The target is an Hpt domain-containing protein from Phaeodactylibacter luteus.

Target sequence: MPAAKRLKPLPANCNGNITWPPKKGANKPKMSDFEHKKNVLFNLEDLAELVGGDTDMIREILALFLQETPQTLRYLNAAIEQEDYAAMYQAAHKLKSSLKLLKAEAALQLALQTEEEAKKPEERAVGKIRALARALEERTKETIGAIQQSGILQ

Starting nanobody, numbered sequentially along the chain: QVQLAESGGGLVQAGGSLRLSCAASGRLDSFLLLGWFRQAPGKERDFVAGIFADFDVPYYADSVKGRFTITRDNYKNTLYLQMDSLKPEDTAVYYCKGLRGPASSPRVTSVWGQGTLVTVSS

All structures and outcomes here are a model's predictions, plausible but never measured.

## Mutant 1: position 55

Glutamine goes in place of the binder's Phe55, a CDR2 residue lying against the target's Leu64, Glu68 and Lys94. Against the starting design, the mutant is predicted to lose on affinity. It finds no reliable binding position, so the ring may help anchor the loop.

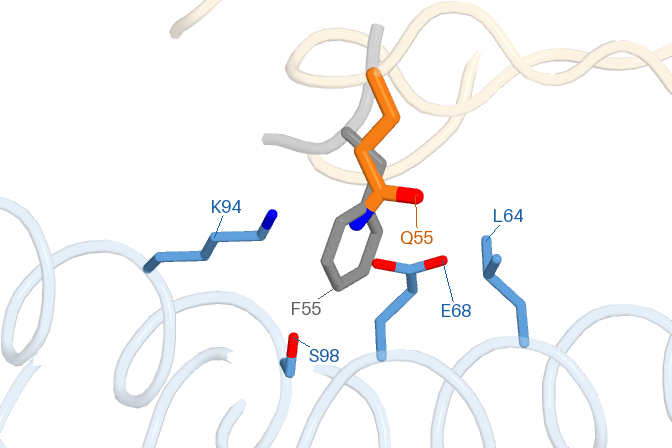
Glutamine in place of Phe55 near target Leu64, Glu68 and Lys94, with the old side chain gray, the new one orange and the target's residues blue. Here and below, any dashes link polar atoms that lie close in one sampled model; the description keeps to bonds found in a majority of the models.

## Mutant 2: position 54

Asparagine goes in place of CDR2's Asp54, which touches the target's Lys94 and hydrogen-bonds to its Ser97. The swap is computed to be roughly affinity-neutral and is not kept. Asn54 still touches Lys94 and bonds to Ser98 instead, suggesting that the negative charge is dispensable.

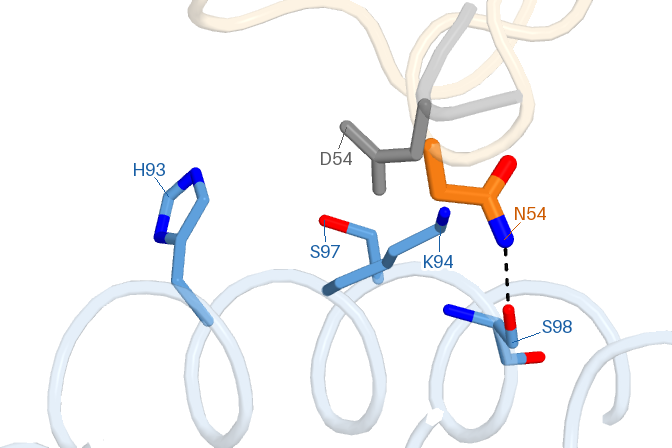
Asparagine in place of Asp54, near target Lys94, Ser97 and Ser98.

## Mutant 3: positions 55 and 59

Tyrosine goes in place of Phe55, and phenylalanine in place of Tyr59, a CDR2 residue resting on the target's Met57 and Ile61. So edited, the binder is expected to bind more strongly, and both swaps are kept. Tyr55 stays against the target's Glu68 and Lys94 and adds a hydrogen bond to Ser98, while Phe59 touches Ile61. Either swap could be responsible.

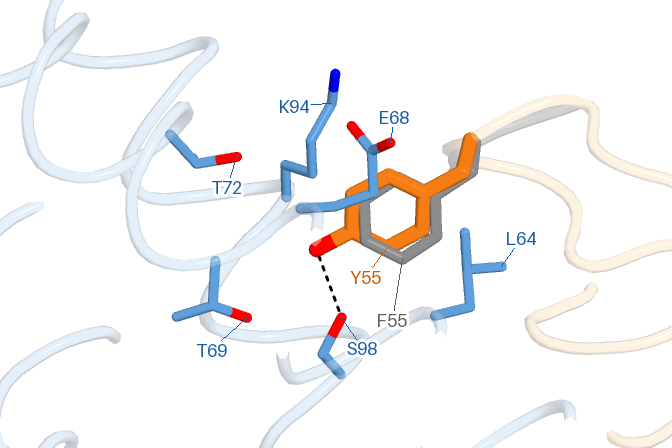
Tyrosine in place of Phe55, near target Leu64, Glu68, Lys94 and Ser98.

## Mutant 4: positions 33, 54 and 101

Phenylalanine goes in place of both Leu33 and Asp54, and aspartate in place of Gly101. Leu33, in CDR1, touches the target's Leu50 and Leu101; Asp54 bonds to its Ser97; and Gly101, in CDR3, grazes its Lys100.

The mutant wins on predicted affinity against the best design so far, and all three swaps carry forward. The binder shifts, with Phe33 on the target's Leu50 and Phe54 over Ser97 and Ser98. The new Asp101 forms salt bridges with the target's Lys96 and Lys100 and a hydrogen bond to Ser97. Both charge pairing and added burial may contribute.

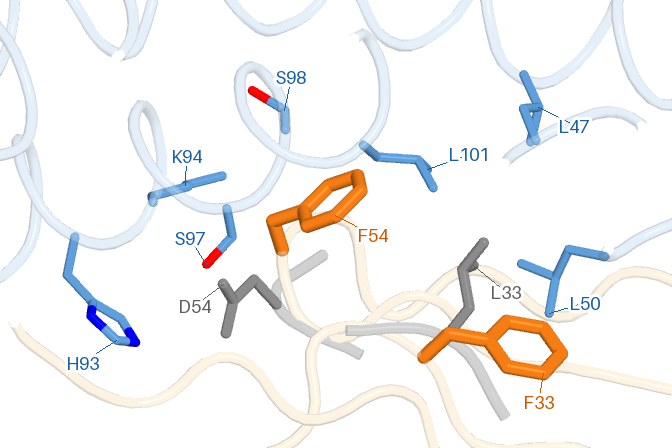
Phenylalanine in place of Asp54 and Leu33, near target Leu50, Ser97, Ser98 and Leu101.

## Mutant 5: position 54

Arginine goes in place of the binder's Phe54, which covers the target's Ser97 and Ser98. In the modelled complex, the swap sharply reduces affinity. No dependable binding position emerges, perhaps because a positive charge is unwelcome near the target's Lys94.

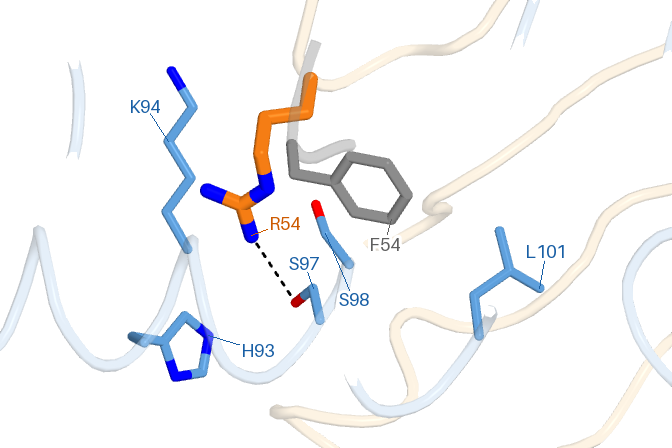
Arginine in place of Phe54, near target Lys94, Ser97 and Ser98.

## Mutant 6: position 107

Glutamate goes in place of CDR3's Arg107, which only brushes the target's Lys100. With this swap the binder is predicted to bind more strongly, giving a new best design so far. Glu107 makes a backbone hydrogen bond with Lys100, and the binder's Phe54 gains contact with the target's Leu101. No new salt bridge appears, but the charge reversal probably suits this lysine-rich surface.

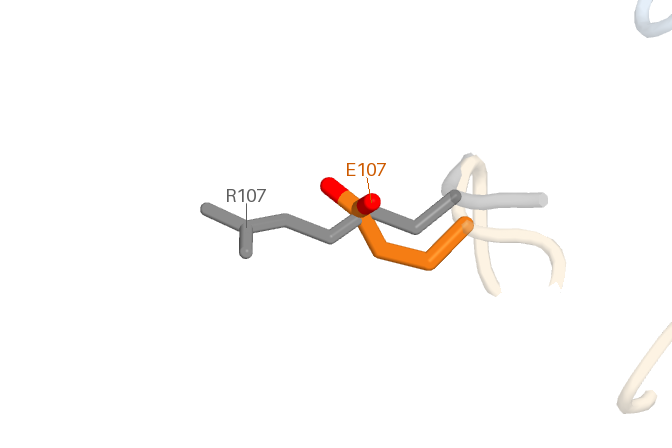
Glutamate in place of Arg107, with no target residue close enough to be drawn.

## Mutant 7: positions 57, 59 and 102

Serine goes in place of Val57, tyrosine in place of Phe59, and leucine in place of Pro102. In CDR2, Val57 touches the target's Leu64, and Phe59 its Met57, Glu60 and Ile61; CDR3's Pro102 skims its Lys96 and Lys100.

Against the best design so far, the mutant loses heavily on predicted affinity. Leu102 makes a backbone hydrogen bond with the target's Lys100, but Ser57 has no lasting contact and Tyr59 leaves Ile61. The lost hydrophobic contact is a plausible cause.

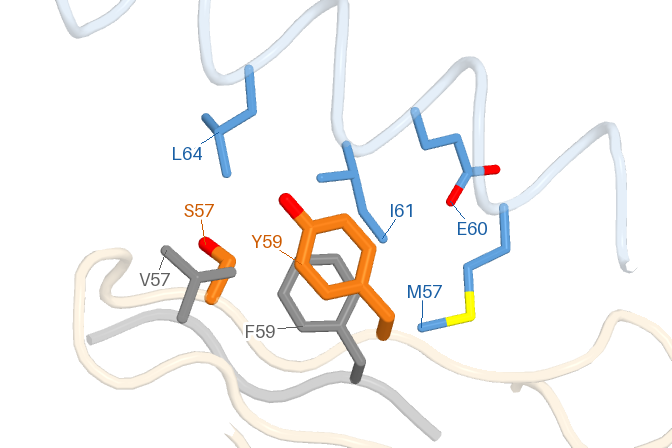
Tyrosine in place of Phe59 and serine in place of Val57, near target Met57, Ile61 and Leu64.

## Mutant 8: position 59

Tyrosine alone goes in place of the binder's Phe59, which lies on the target's Met57, Glu60 and Ile61. The computed effect is a large reduction in affinity. Tyr59 trades the Met57 contact for one with Leu64. Its hydroxyl seems ill suited to this largely nonpolar patch, and this swap could account for the previous mutant's loss.

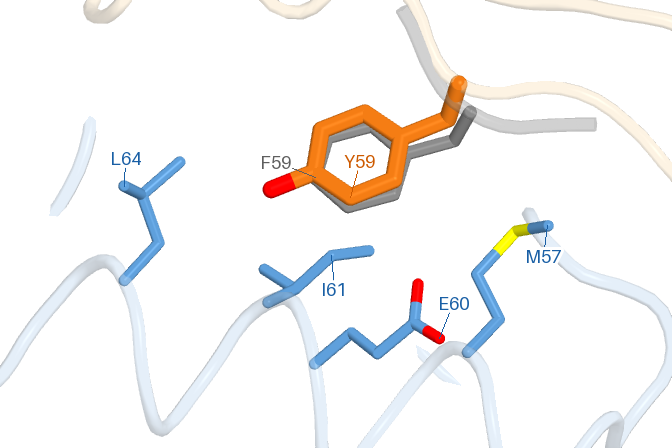
Tyrosine in place of Phe59, near target Met57, Glu60, Ile61 and Leu64.

## Mutant 9: positions 54, 55 and 59

Tyrosine goes in place of Phe54, tryptophan in place of Tyr55, and methionine in place of Phe59. On the target, Phe54 touches Lys94, Ser97, Ser98 and Leu101; Tyr55 touches Leu64, Phe65, Glu68 and Lys94; and Phe59 touches Met57, Glu60 and Ile61.

This binder is expected to bind less strongly. Tyr54 retains only the target's Lys94, Trp55 exchanges Lys94 for Ser98, and Met59 keeps its predecessor's partners. The larger rings may fit poorly, though no swap is isolated.

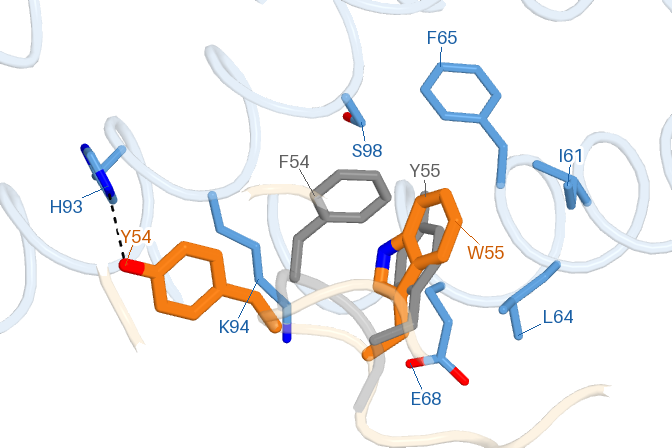
Tryptophan in place of Tyr55 and tyrosine in place of Phe54, near target Leu64, Phe65, Lys94 and Ser98.

## Mutant 10: positions 55, 57 and 97

Arginine goes in place of both Tyr55 and Lys97, and tyrosine in place of Val57. Tyr55 spans the target's Leu64, Phe65, Glu68 and Lys94, Val57 touches its Leu64, and CDR3's Lys97 its Leu50.

The mutant trails the best design so far on predicted affinity. Arg55 and Arg97 form salt bridges with the target's Glu68 and Glu49 respectively, but Arg55 loses the ring's other partners and Tyr57 makes only glancing contact. The ion pairs apparently cannot repay the lost packing.

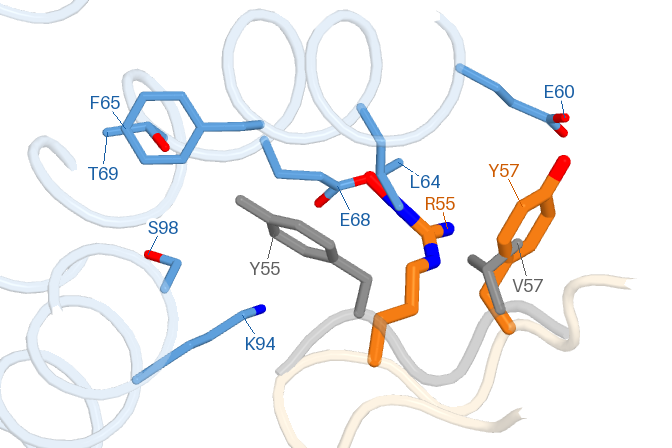
Arginine in place of Tyr55 and tyrosine in place of Val57, near target Glu60, Leu64 and Glu68.

## Mutant 11: positions 52 and 105

Valine goes in place of CDR2's Phe52, which meets the target's Leu50, Ile61 and Leu101. Threonine goes in place of CDR3's Ser105, which has a backbone hydrogen bond with the target's Lys100. Together the swaps are modelled as affinity-reducing. Thr105 keeps that bond, but Val52 reaches only Ile61, probably leaving a hydrophobic space underfilled.

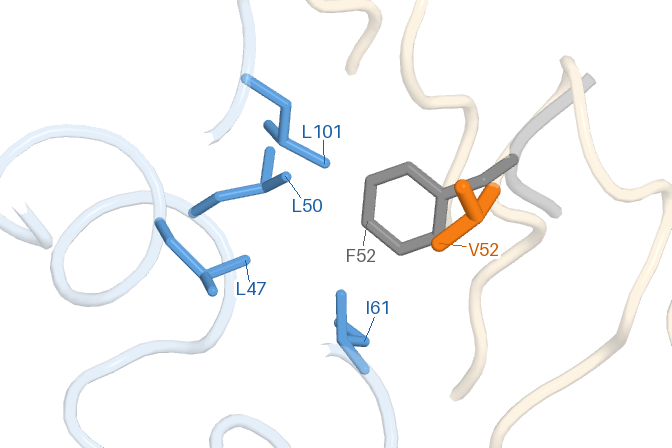
Valine in place of Phe52, near target Leu50, Ile61 and Leu101.

## Mutant 12: position 105

Threonine alone goes in place of the binder's Ser105, a backbone partner of the target's Lys100. The binder is expected to bind about as strongly as before, and the swap is not kept. The backbone bond persists, and the tie points to Val52 as the previous mutant's likely liability.

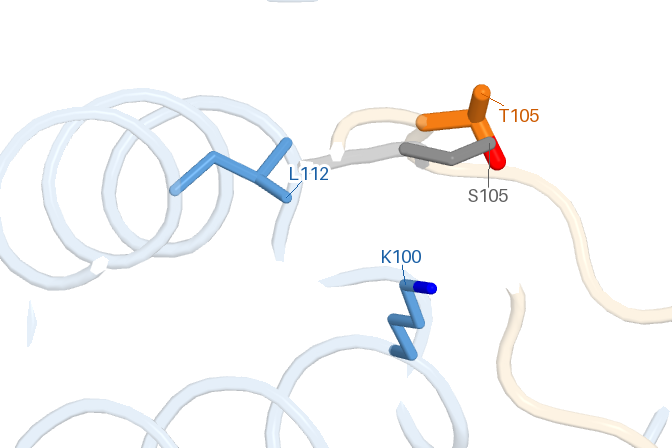
Threonine in place of Ser105, near target Lys100 and Leu112.

## Mutant 13: positions 53 and 102

Valine goes in place of CDR2's Ala53, which has no consistent target contact, and leucine in place of Pro102, which skims the target's Lys96 and Lys100. Against the best design so far, the mutant wins by a wide margin on predicted affinity, and both swaps are kept.

Val53 also makes no stable contact. Leu102 forms a backbone hydrogen bond with the target's Lys100, which the binder's Leu32 now touches too, while Phe54 leaves the target's Lys94. These contacts hardly explain so large a gain; altered loop shape might. Leu102 also appeared in mutant 7, where its companions may have masked a benefit.

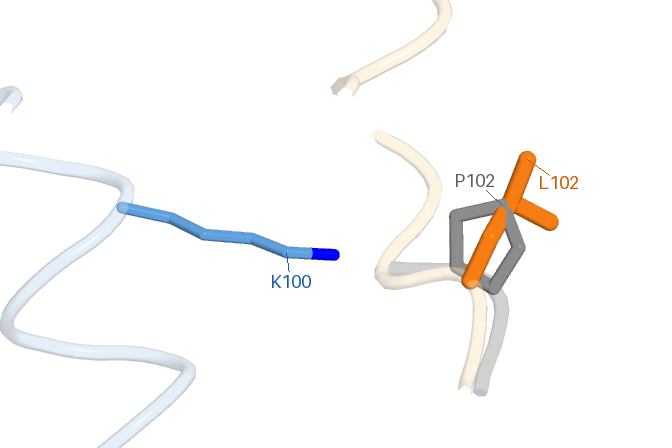
Leucine in place of Pro102, near target Lys100.

## Mutant 14: positions 52 and 59

Valine goes in place of Phe52, which now touches the target's Leu47, Leu50, Ile61 and Leu101. Tyrosine goes in place of Phe59, which touches its Met57, Glu60, Ile61 and Leu64. The pair is computed to reduce affinity. Val52 loses Leu47 and Leu50, and Tyr59 loses Leu64. Thinner hydrophobic contact seems to outweigh a new salt bridge between the binder's Glu107 and the target's Lys37.

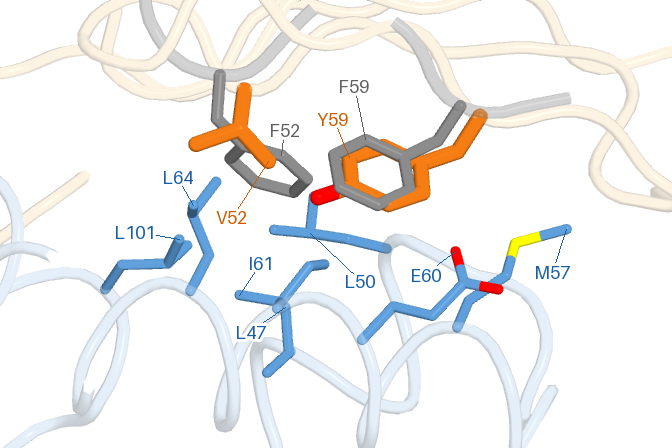
Tyrosine in place of Phe59 and valine in place of Phe52, near target Leu47, Leu50, Ile61 and Leu64.

## Mutant 15: positions 33, 55 and 105

Isoleucine goes in place of Phe33, asparagine in place of Tyr55, and methionine in place of Ser105. Phe33 rests on the target's Leu50, Tyr55 spans its Leu64, Phe65, Glu68 and Lys94, and Ser105 has a backbone bond with its Lys100.

So changed, the binder is predicted to bind far less strongly. Ile33 and Met105 keep their partners, but Asn55 offers only a hydrogen bond to the target's Glu68. The binder shifts, and its Phe52 leaves the target's Leu47 and Leu50. Losing the ring at 55 is the likeliest cause, given mutant 1.

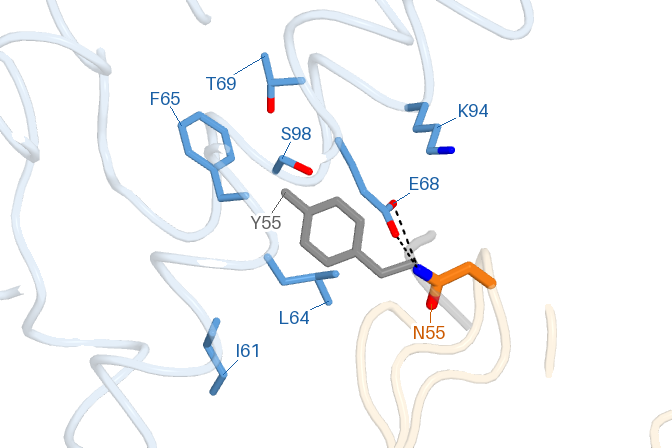
Asparagine in place of Tyr55, near target Leu64, Phe65, Glu68 and Lys94.

## Mutant 16: positions 59 and 105

Tyrosine goes in place of Phe59, which covers the target's Met57, Glu60, Ile61 and Leu64, and threonine in place of Ser105, backbone-bonded to its Lys100. The mutant loses to the best design so far on predicted affinity. Thr105 preserves its bond, while Tyr59 gives up Leu64. Since threonine was neutral alone, the tyrosine is probably responsible.

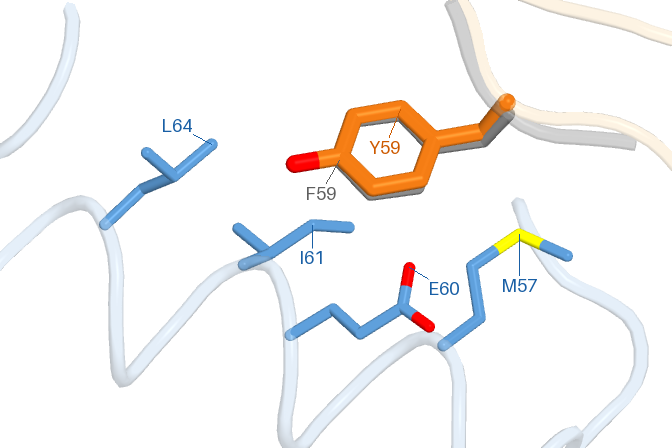
Tyrosine in place of Phe59, near target Met57, Glu60, Ile61 and Leu64.

## The design and its target

The best design overall is mutant 13, which is confidently modelled and predicted to bind far more strongly than the start. Its new residues are Phe33, Val53, Phe54, Tyr55, Phe59, Asp101, Leu102 and Glu107.

Final sequence: QVQLAESGGGLVQAGGSLRLSCAASGRLDSFLFLGWFRQAPGKERDFVAGIFVFYDVPFYADSVKGRFTITRDNYKNTLYLQMDSLKPEDTAVYYCKGLRDLASSPEVTSVWGQGTLVTVSS

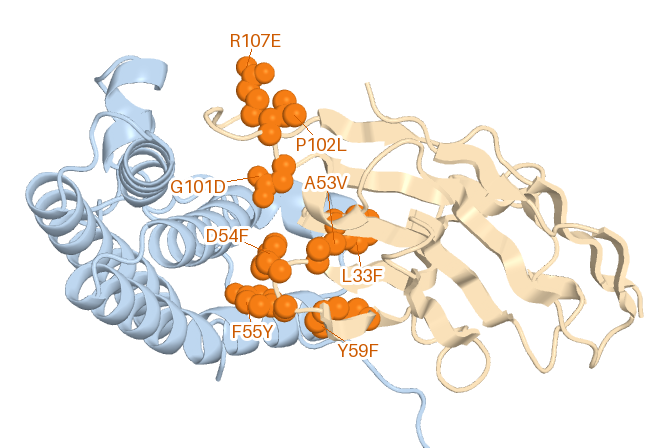
The whole final complex, with the target pale blue, the binder pale orange and the side chains that differ from the start as orange spheres.

The predictions favor aromatic cover for the target's helices. The binder's Phe52 meets the target's Leu47, Leu50, Ile61 and Leu101, with Phe33 also on Leu50. Phe54 covers the target's Ser97, Ser98 and Leu101, Tyr55 spans Leu64, Phe65, Glu68 and Lys94, and Phe59 lies along the stretch from Met57 to Leu64, beside the binder's Val57.

In CDR3, they favor acidic side chains at 101 and 107, with Asp101 pairing with the target's Lys96 and Lys100, and backbone hydrogen bonds to Lys100 from positions 102, 105 and 107. Valine at 53 and leucine at 102 are favored as a pair, and serine or threonine serves at 105.

They disfavor shrinking Phe52, putting arginine at 54, exchanging the ring at 55 for a flexible polar or charged side chain, and adding a hydroxyl to Phe59.